A binder for this site had to lay its helices across β-strands rich in aromatic and aliphatic side chains, while also meeting the polar and charged residues of the neighbouring loops. The target was the antimicrobial peptide resistance and lipid A acylation protein PagP from Ferrimonas, and the binder was a 73-residue minibinder.

Target sequence: MGRAQVGALCVLMVAGTAHANDEWHHQIRFGGWSQHLEDEPFEDSPSYNETHQSIGYYYRINQCHGSERWYCQVGGSYLKDSFDNDMYAVSWSWNYPFNDYVAAGIVLGVANRTIAEYQDEIFQGTDRKWLPVFAPKLEFSYRRFSVGLAIFPQVDYLEENGSREYKIGKPTLFWDLAIAF

Starting binder: GKEELYDLLQELLDMVKNGEDDPLKIFEMVFKLFAKVAKVADSGELSEDEAEEILAYIMATVARYSYILSKRR

Structure prediction before any mutation:
């Protein structure tokens, strides 16, 4: 820690603490809204749920891996997935703050969620799976308040003539709100 | 300045009142508002407390309508 930071902070903290995001280690994220960039694959497909009613808690680890700038977050969330079923996720992210307002990062994790199952292009229902989570993200912040945008691959499960495969479609855009404390 | 911020805020309120259900249009407006609040606060036209109050209001407004927005399709 810099020597000048200790001595000057009593006076400057009132004016400058508004920009010190690294002092708030706890974060609640909520909302969760998405835009699926690919339409439902078949005529009988259910409509995607795009209001996820999410709630999550994350803990910020400053100087992640010894880096001066990178910070990490670890946490978990509950939401309704794209088929309006319960989803549970735990994740880790690596984040780089370009300035006091903008950070970019990558989320890795695992989720218990559902995907649509199709047999010969006919919707069969949803199937619950453990799936990896991977999402690049952007975070815009002012003091303790944030809005985030993440990009998730869309995954469906297809079965045709006994063959089974996961289809990766156009991405789903996801955004949410956050408050740190 | 401040006038542009309040115009943008009114635009968000109108979008919600009119039942806008496109999540990306709402995200774009929220992002513009966050950016504008930060800019106006940095210029000194808003105190940090005022800026936080406005952001809290924006977040509460969007959160209250989140479920309703998806069900209007």
């Amino acid at each position: 820690m810099g020597r000048a930071q200790v001595g000057a902070l009593c006076v400057l903290m009132v004016a400058g603490t508004a920009h010190a995001n690294d002092e708030w280690h706890h974060q609640i994220r909520f909302g969760g809204w998405s835009q699926h960039l690919e339409d439902e694959p078949f005529e009988d497909s259910p409509s995607y749920n795009e209001t996820h009613q999410s709630i999550g808690y994350y803990y910020r680890i400053n100087q992640c891996h010894g880096s001066e700038r990178w910070y990490c977050q670890v946490g978990g969330s509950y939401l309704k997935d794209s088929f309006d079923n319960d989803m549970y996720a735990v994740s880790w992210s690596w984040n780089y703050p370009f300035n006091d307002y903008v950070a970019a990062g990558i989320v890795l994790g695992v989720a218990n969620r559902t995907i649509a199952e199709y047999q010969d292009e006919i919707f069969q229902g949803t199937d619950r799976k453990w799936l990896p989570v991977f999402a690049p993200k952007l975070e815009f912040s002012y003091r303790r308040f944030s809005v985030g945008l993440a990009i998730f691959p869309q995954v469906d499960y297809l079965e045709e003539n006994g063959s089974r495969e996961y289809k990766i479609g156009k991405p789903t855009l996801f955004w949410d709100l956050a408050i740190a404390f | 300045g401040k006038e542009e911020l309040y115009d943008l805020l009114q635009e968000l309120l109108d979008m919600v009142k009119n039942g806008e259900d496109d999540p990306l249009k709402i995200f774009e407006m929220v992002f513009k508002l966050f950016a504008k609040v930060a800019k106006v606060a940095d210029s000194g036209e808003l105190s940090e407390d005022e800026a936080e109050e406005i952001l809290a209001y924006i977040m509460a407004t969007v959160a209250r309508y989140s479920y309703i927005l998806s069900k209007r399709r």

Every structure and binding effect below was computed from models rather than measured. Each variant carried replacements in the binder and was built from, and compared with, the current lead, meaning the best design up to that point.

## Variant 1: positions 48 and 59

Computed against the starting design, Glu48Asp + Met59Tyr was about flat for binding. Asp48 kept the salt bridge to target Arg143 and added a hydrogen bond to target Tyr142. Tyr59 retained most of methionine's packing and hydrogen-bonded to the backbone of target Ser146. The new bonds brought no clear predicted gain, and neither replacement was kept.

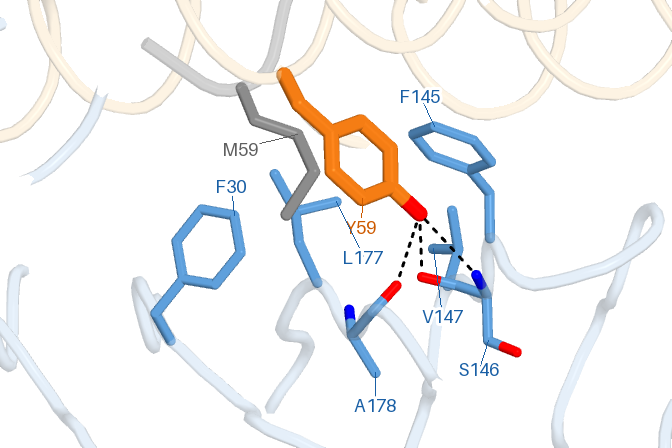
Met59Tyr near target Phe30, Phe145, Ser146 and Leu177, with the old side chain gray, the new one orange and target residues blue. Dashes in these pictures mark polar contacts in a single prediction; the text goes by what most predictions agree on, which may be fewer bonds.

## Variant 2: positions 30 and 34

With Val30Ala + Phe34Val, the binder was predicted to hold the target far less tightly. In the lead's helix 2, Val30 lay against target Val147 and Trp175, and Phe34 covered the target strand from Phe145 to Val147. The variant could not be placed reliably. Shrinking both side chains probably removed too much hydrophobic surface.

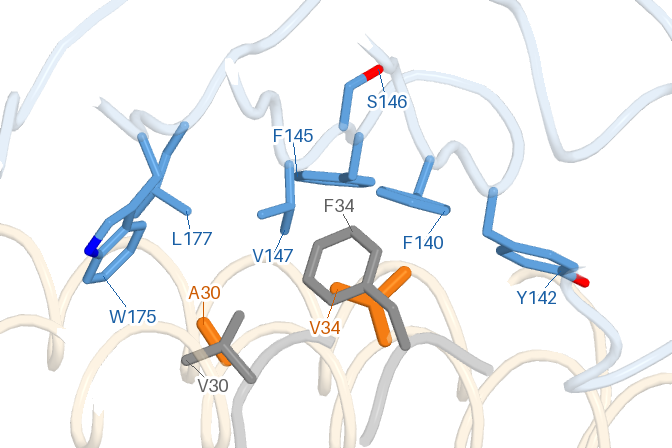
Val30Ala + Phe34Val with target Phe145, Ser146, Val147 and Trp175.

## Variant 3: positions 34 and 42

Consider Phe34Leu + Asp42Pro. Relative to the current lead, predicted affinity was lowered. Leu34 kept target Val147 but traded Phe145 and Ser146 for Phe140, Ser141 and Tyr142. Pro42 lost aspartate's hydrogen bond to target Tyr101 and, lacking a backbone NH, may have disturbed helix 2.

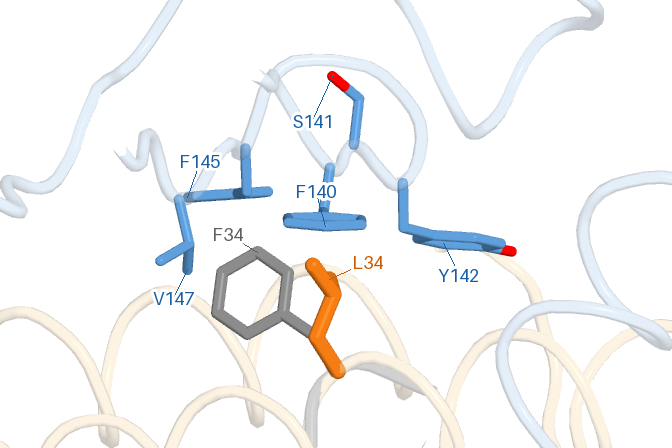
Phe34Leu near target Phe140, Tyr142 and Val147, with the old binder laid onto the new pose.

## Variant 4: positions 48 and 55

When it came to Glu48Ala + Leu55His, modelled binding got far worse, and no dependable complex emerged. Alanine could not replace the salt bridge from binder Glu48 to target Arg143. Polar histidine was probably also a poor substitute for a leucine resting on the rings of target Tyr142 and Phe145.

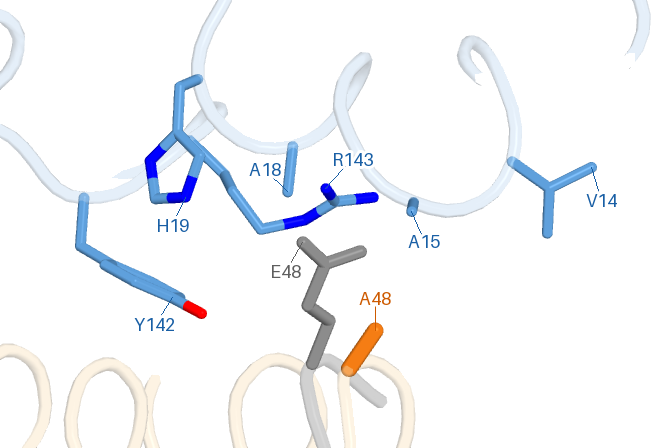
Glu48Ala near target Tyr142 and Arg143, with the variant laid onto the earlier pose.

## Variant 5: positions 24 and 66

So, Leu24Met + Ser66Phe versus the current lead: the variant was predicted to bind tighter. Met24 preserved leucine's contacts with target Gln35 and Leu173. Phe66 touched target Trp33, as serine had, and also reached Trp175. A ring plausibly suited these tryptophans better than a small hydroxyl, although neither replacement was tested alone. Both were carried forward.

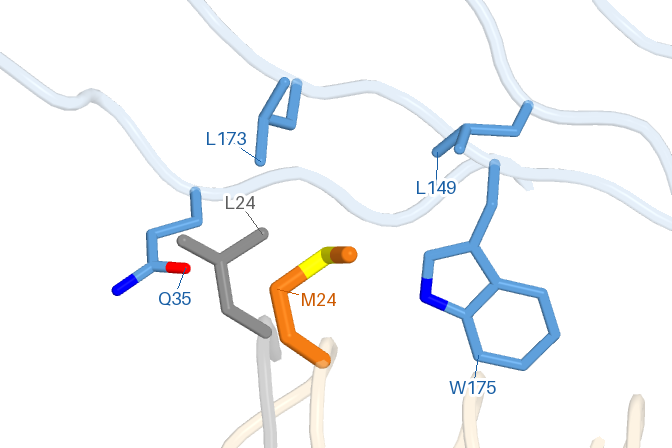
Leu24Met with target Gln35, Leu149, Leu173 and Trp175.

## Variant 6: positions 27 and 48

Computed against the new lead, Phe27Met + Glu48Tyr was strongly negative for binding. Binder Phe27 had sat among target Val147, Leu149 and Trp175; methionine exchanged Leu149 for Trp33. Tyr48 still touched target Arg143 but had no charge to pair with it. The binder shifted, and target Trp175 lost both its hydrogen bond with the backbone of binder Pro23 and its contact with binder Ile26.

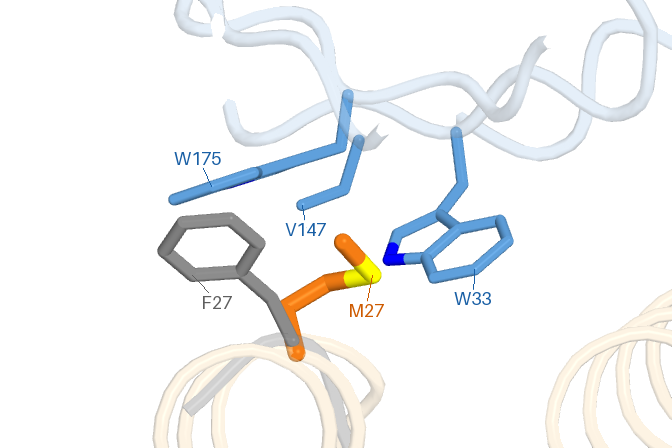
Phe27Met near target Trp33, Val147 and Trp175, with the old binder laid onto the new pose.

## Variant 7: positions 27 and 66

With Phe27Leu + Phe66Tyr, the modelled binder appeared to bind less tightly. Leu27 kept target Trp175 but lost Val147 and Leu149, while Tyr66 kept target Trp33 but lost Trp175. Even these conservative replacements thinned the hydrophobic packing, a likely reason for the decline.

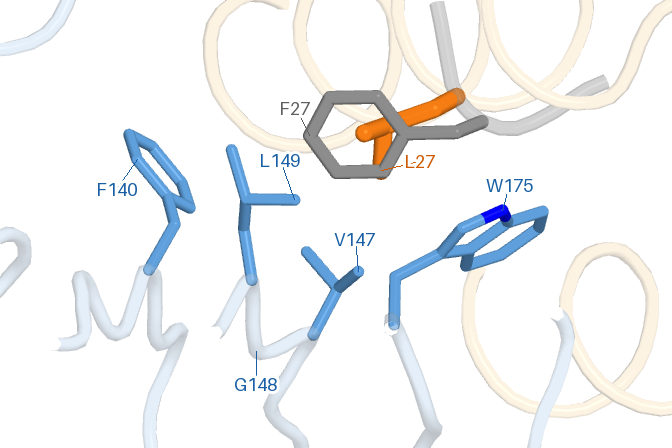
Phe27Leu with target Val147, Leu149 and Trp175.

## Variant 8: positions 41 and 67

Consider Ala41Met + Tyr67Glu. Predicted affinity fell far below the current lead's, and the binder's placement became uncertain. Binder Ala41 had sat against target Tyr142, perhaps leaving no room for methionine. Binder Tyr67 had only grazed target Gln53, so contacts said little about glutamate's effect.

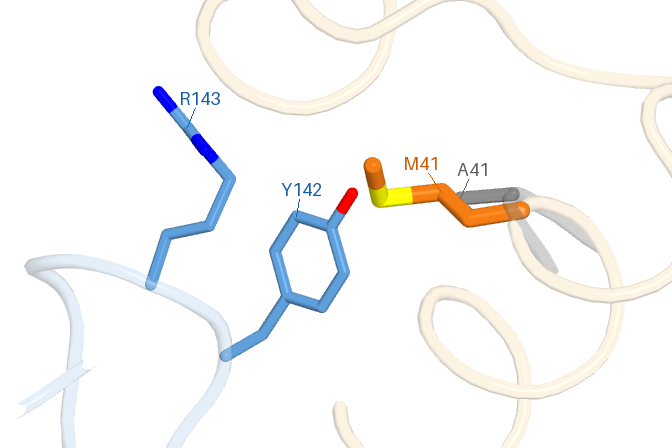
Ala41Met near target Tyr142 and Arg143, with the variant laid onto the earlier pose.

## Variant 9: positions 31 and 70

As for Phe31Leu + Ser70Lys, predicted binding got better. Leu31 still met target Phe140, though binder Val30 lost target Val147. Near the end of helix 3, Ser70 had hydrogen-bonded to target Gln53. The longer, positive lysine formed a salt bridge with target Asp84, hydrogen-bonded to Asn49 and the Thr51 backbone, and lay along Thr51 and Gln53. This polar network may have contributed to the pair's gain, and both replacements entered the lead.

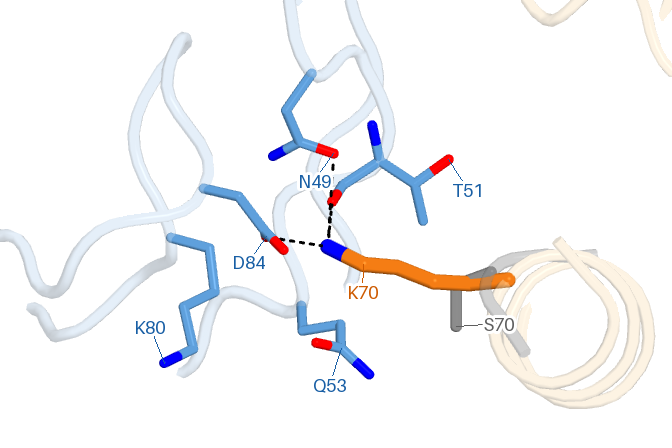
Ser70Lys with target Asn49, Thr51, Gln53 and Asp84.

## Variant 10: positions 34 and 66

So, Phe34Leu + Phe66Tyr versus the current lead: the variant was computed to bind more weakly. Leu34 left target Phe145, Ser146 and Val147 for Phe140, Ser141 and Tyr142. Binder Phe66 by now touched only target Trp33, and tyrosine added Gly31, Gly32 and Thr51. Those extra neighbours did not ensure a better fit, and either replacement could have caused the loss.

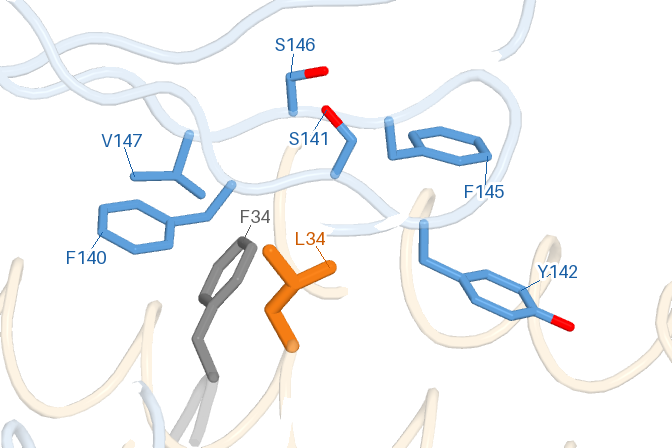
Phe34Leu with target Phe140, Tyr142, Phe145 and Val147.

## Variant 11: positions 27 and 52

Computed against the current lead, Phe27Asn + Glu52Ile was strongly negative for binding. The binder settled differently, with Asn27 hydrogen-bonding to the backbone of target Phe134 and Ile52 just brushing target Phe98 and Asn99. Losing both the aromatic packing and the salt bridges from binder Glu52 to target Arg143 and Arg144 probably undid the original arrangement.

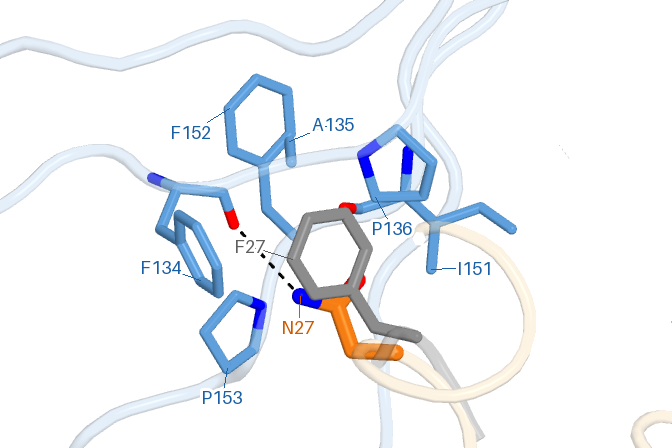
Phe27Asn near target Phe134, Pro136 and Phe152, with the old binder laid onto the new pose.

## Variant 12: positions 41 and 52

With Ala41Phe + Glu52Asp, the binder was predicted to bind far less tightly, and it found no convincing position. Phenylalanine may have crowded target Tyr142. Aspartate kept the charge but, one methylene shorter, may have reached target Arg143 and Arg144 poorly.

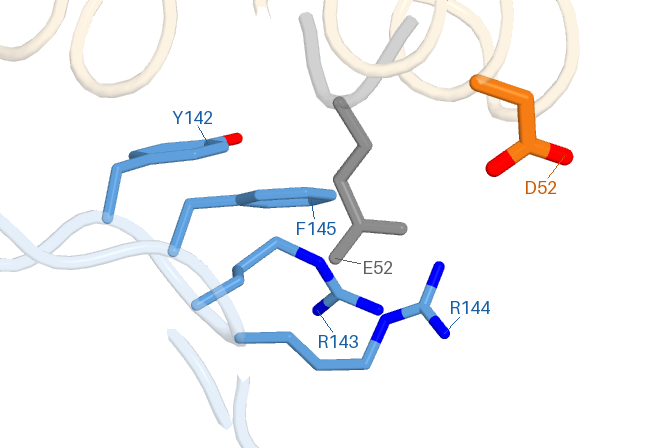
Glu52Asp near target Arg143, Arg144 and Phe145, with the variant laid onto the earlier pose.

## Variant 13: positions 27 and 67

Consider Phe27Ile + Tyr67Phe. Relative to the current lead, computed affinity was greatly lowered. Ile27 touched target Trp33 and Trp175 but lost Val147 and Leu149, and Phe67 made no lasting contact. The binder slid, again separating its Pro23 and Ile26 from target Trp175. This suggested that position 27 needed the ring's shape as well as its hydrophobicity.

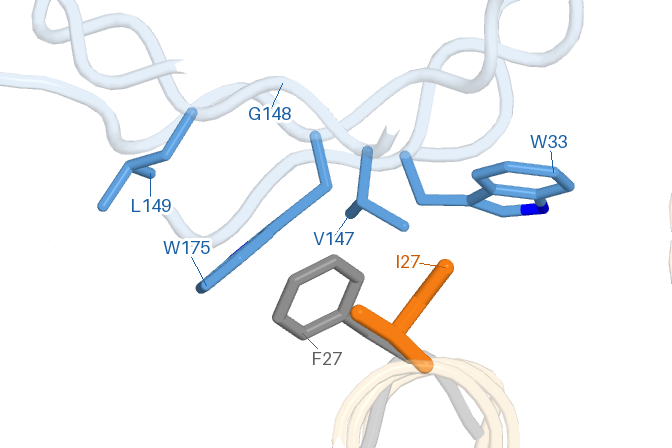
Phe27Ile with target Trp33, Val147, Leu149 and Trp175.

## Variant 14: positions 26 and 63

When it came to Ile26Met + Ala63Thr, modelled binding got better. Met26 stayed on target Trp175. Ala63 had rested on target Phe30, whereas threonine only skimmed Phe30, Trp33 and Leu177. These contacts did not explain the gain, although elsewhere binder Val30 picked up target Trp175 and binder Met59 reached target Ile179. Both replacements were kept.

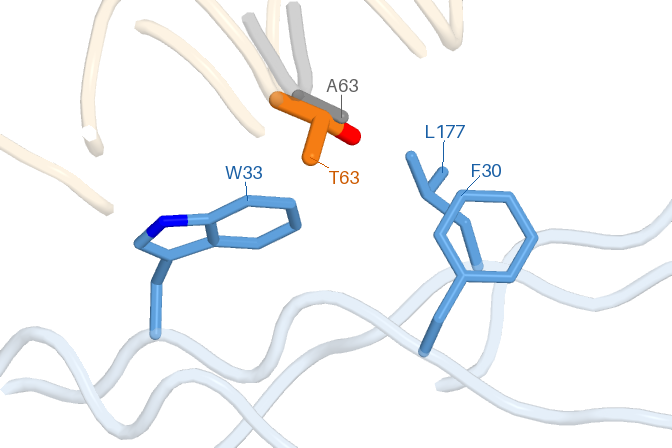
Ala63Thr with target Phe30, Trp33 and Leu177.

## Variant 15: positions 48 and 52

So, Glu48Leu + Glu52Lys versus the current lead: the variant was predicted to bind far more weakly, with no trustworthy placement. Both glutamates had paired with target Arg143, and Glu52 also with target Arg144. Removing one charge and reversing the other probably turned attraction into repulsion.

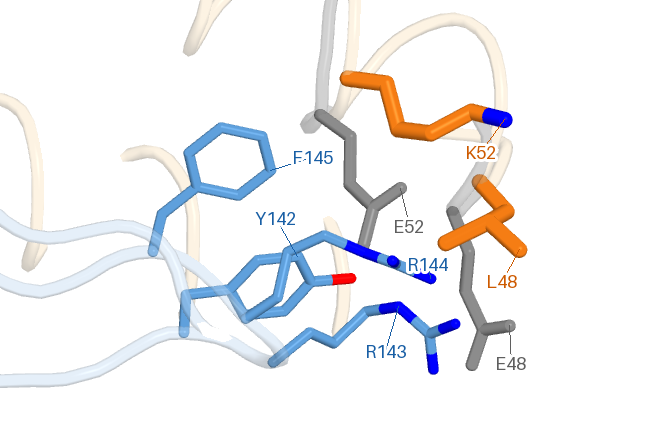
Glu48Leu + Glu52Lys near target Arg143 and Arg144, with the variant laid onto the earlier pose.

## Variant 16: positions 62 and 66

Computed against the current lead, Val62Thr + Phe66Ile was negative for binding. Both positions kept target Trp33. Thr62 added target Trp175 and Leu177, perhaps burying its hydroxyl unfavorably. Ile66 spread to target Gly31, Thr51 and Gln53, while binder Lys70 lost its hydrogen bond to the target Thr51 backbone, another possible cost.

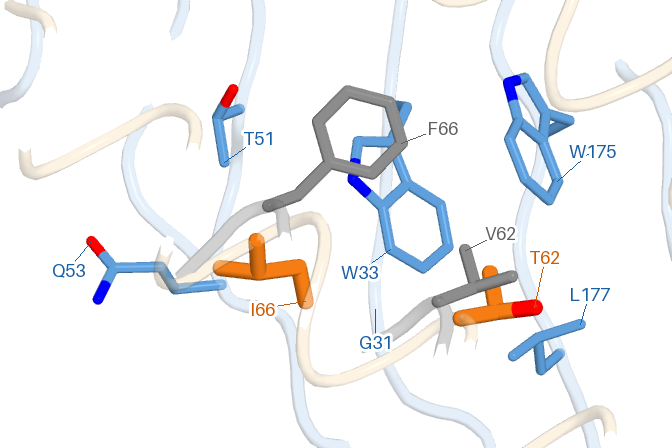
Val62Thr + Phe66Ile with target Trp33, Thr51, Trp175 and Leu177.

## Variant 17: positions 31 and 63

With Leu31Phe + Thr63Val, the modelled binder appeared to bind about as tightly. The restored Phe31 still met target Phe140, Val63 settled against target Phe30 and Trp33, and binder Val30 regained target Val147. Both positions seemed tolerant, unless opposing effects cancelled. The lead was unchanged.

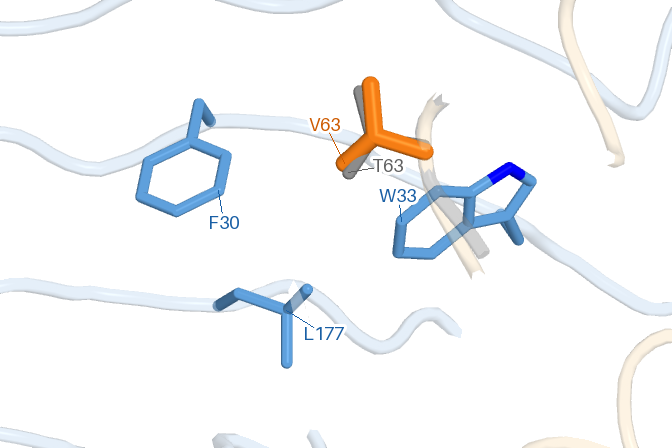
Thr63Val with target Phe30, Trp33 and Leu177.

## What the target wanted

The best design was variant 14, which carried Leu24Met + Ile26Met + Phe31Leu + Ala63Thr + Ser66Phe + Ser70Lys. It was predicted to bind far better than the start, through a confidently modelled interface.

Final binder: GKEELYDLLQELLDMVKNGEDDPMKMFEMVLKLFAKVAKVADSGELSEDEAEEILAYIMATVTRYFYILKKRR

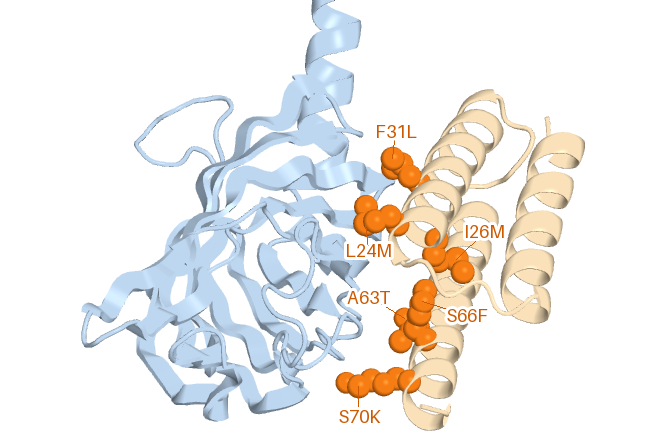
The final complex, with the target pale blue, the binder pale orange and side chains that differ from the start as orange spheres.

The predictions favored a hydrophobic face on helices 2 and 3, flanked by complementary charges. Because replacements came in pairs, each positional preference remained an inference. On that face, they favored phenylalanine at binder position 27 against target Val147, Leu149 and Trp175, at position 34 along target Phe145 to Val147, and at position 66 on target Trp33. Methionines suited binder positions 24 and 26, while a small alanine at 41 and a leucine at 55 suited target Tyr142. Binder position 31 accepted leucine or phenylalanine, and 63 threonine or valine.

At the edges, the predictions favored glutamates at binder positions 48 and 52, facing the target's Arg143–Arg144 loop, and lysine at 70, reaching target Asp84. They disfavored removing or reversing those acidic charges, adding bulk at binder position 41, and making the central hydrophobic side chains smaller or more polar.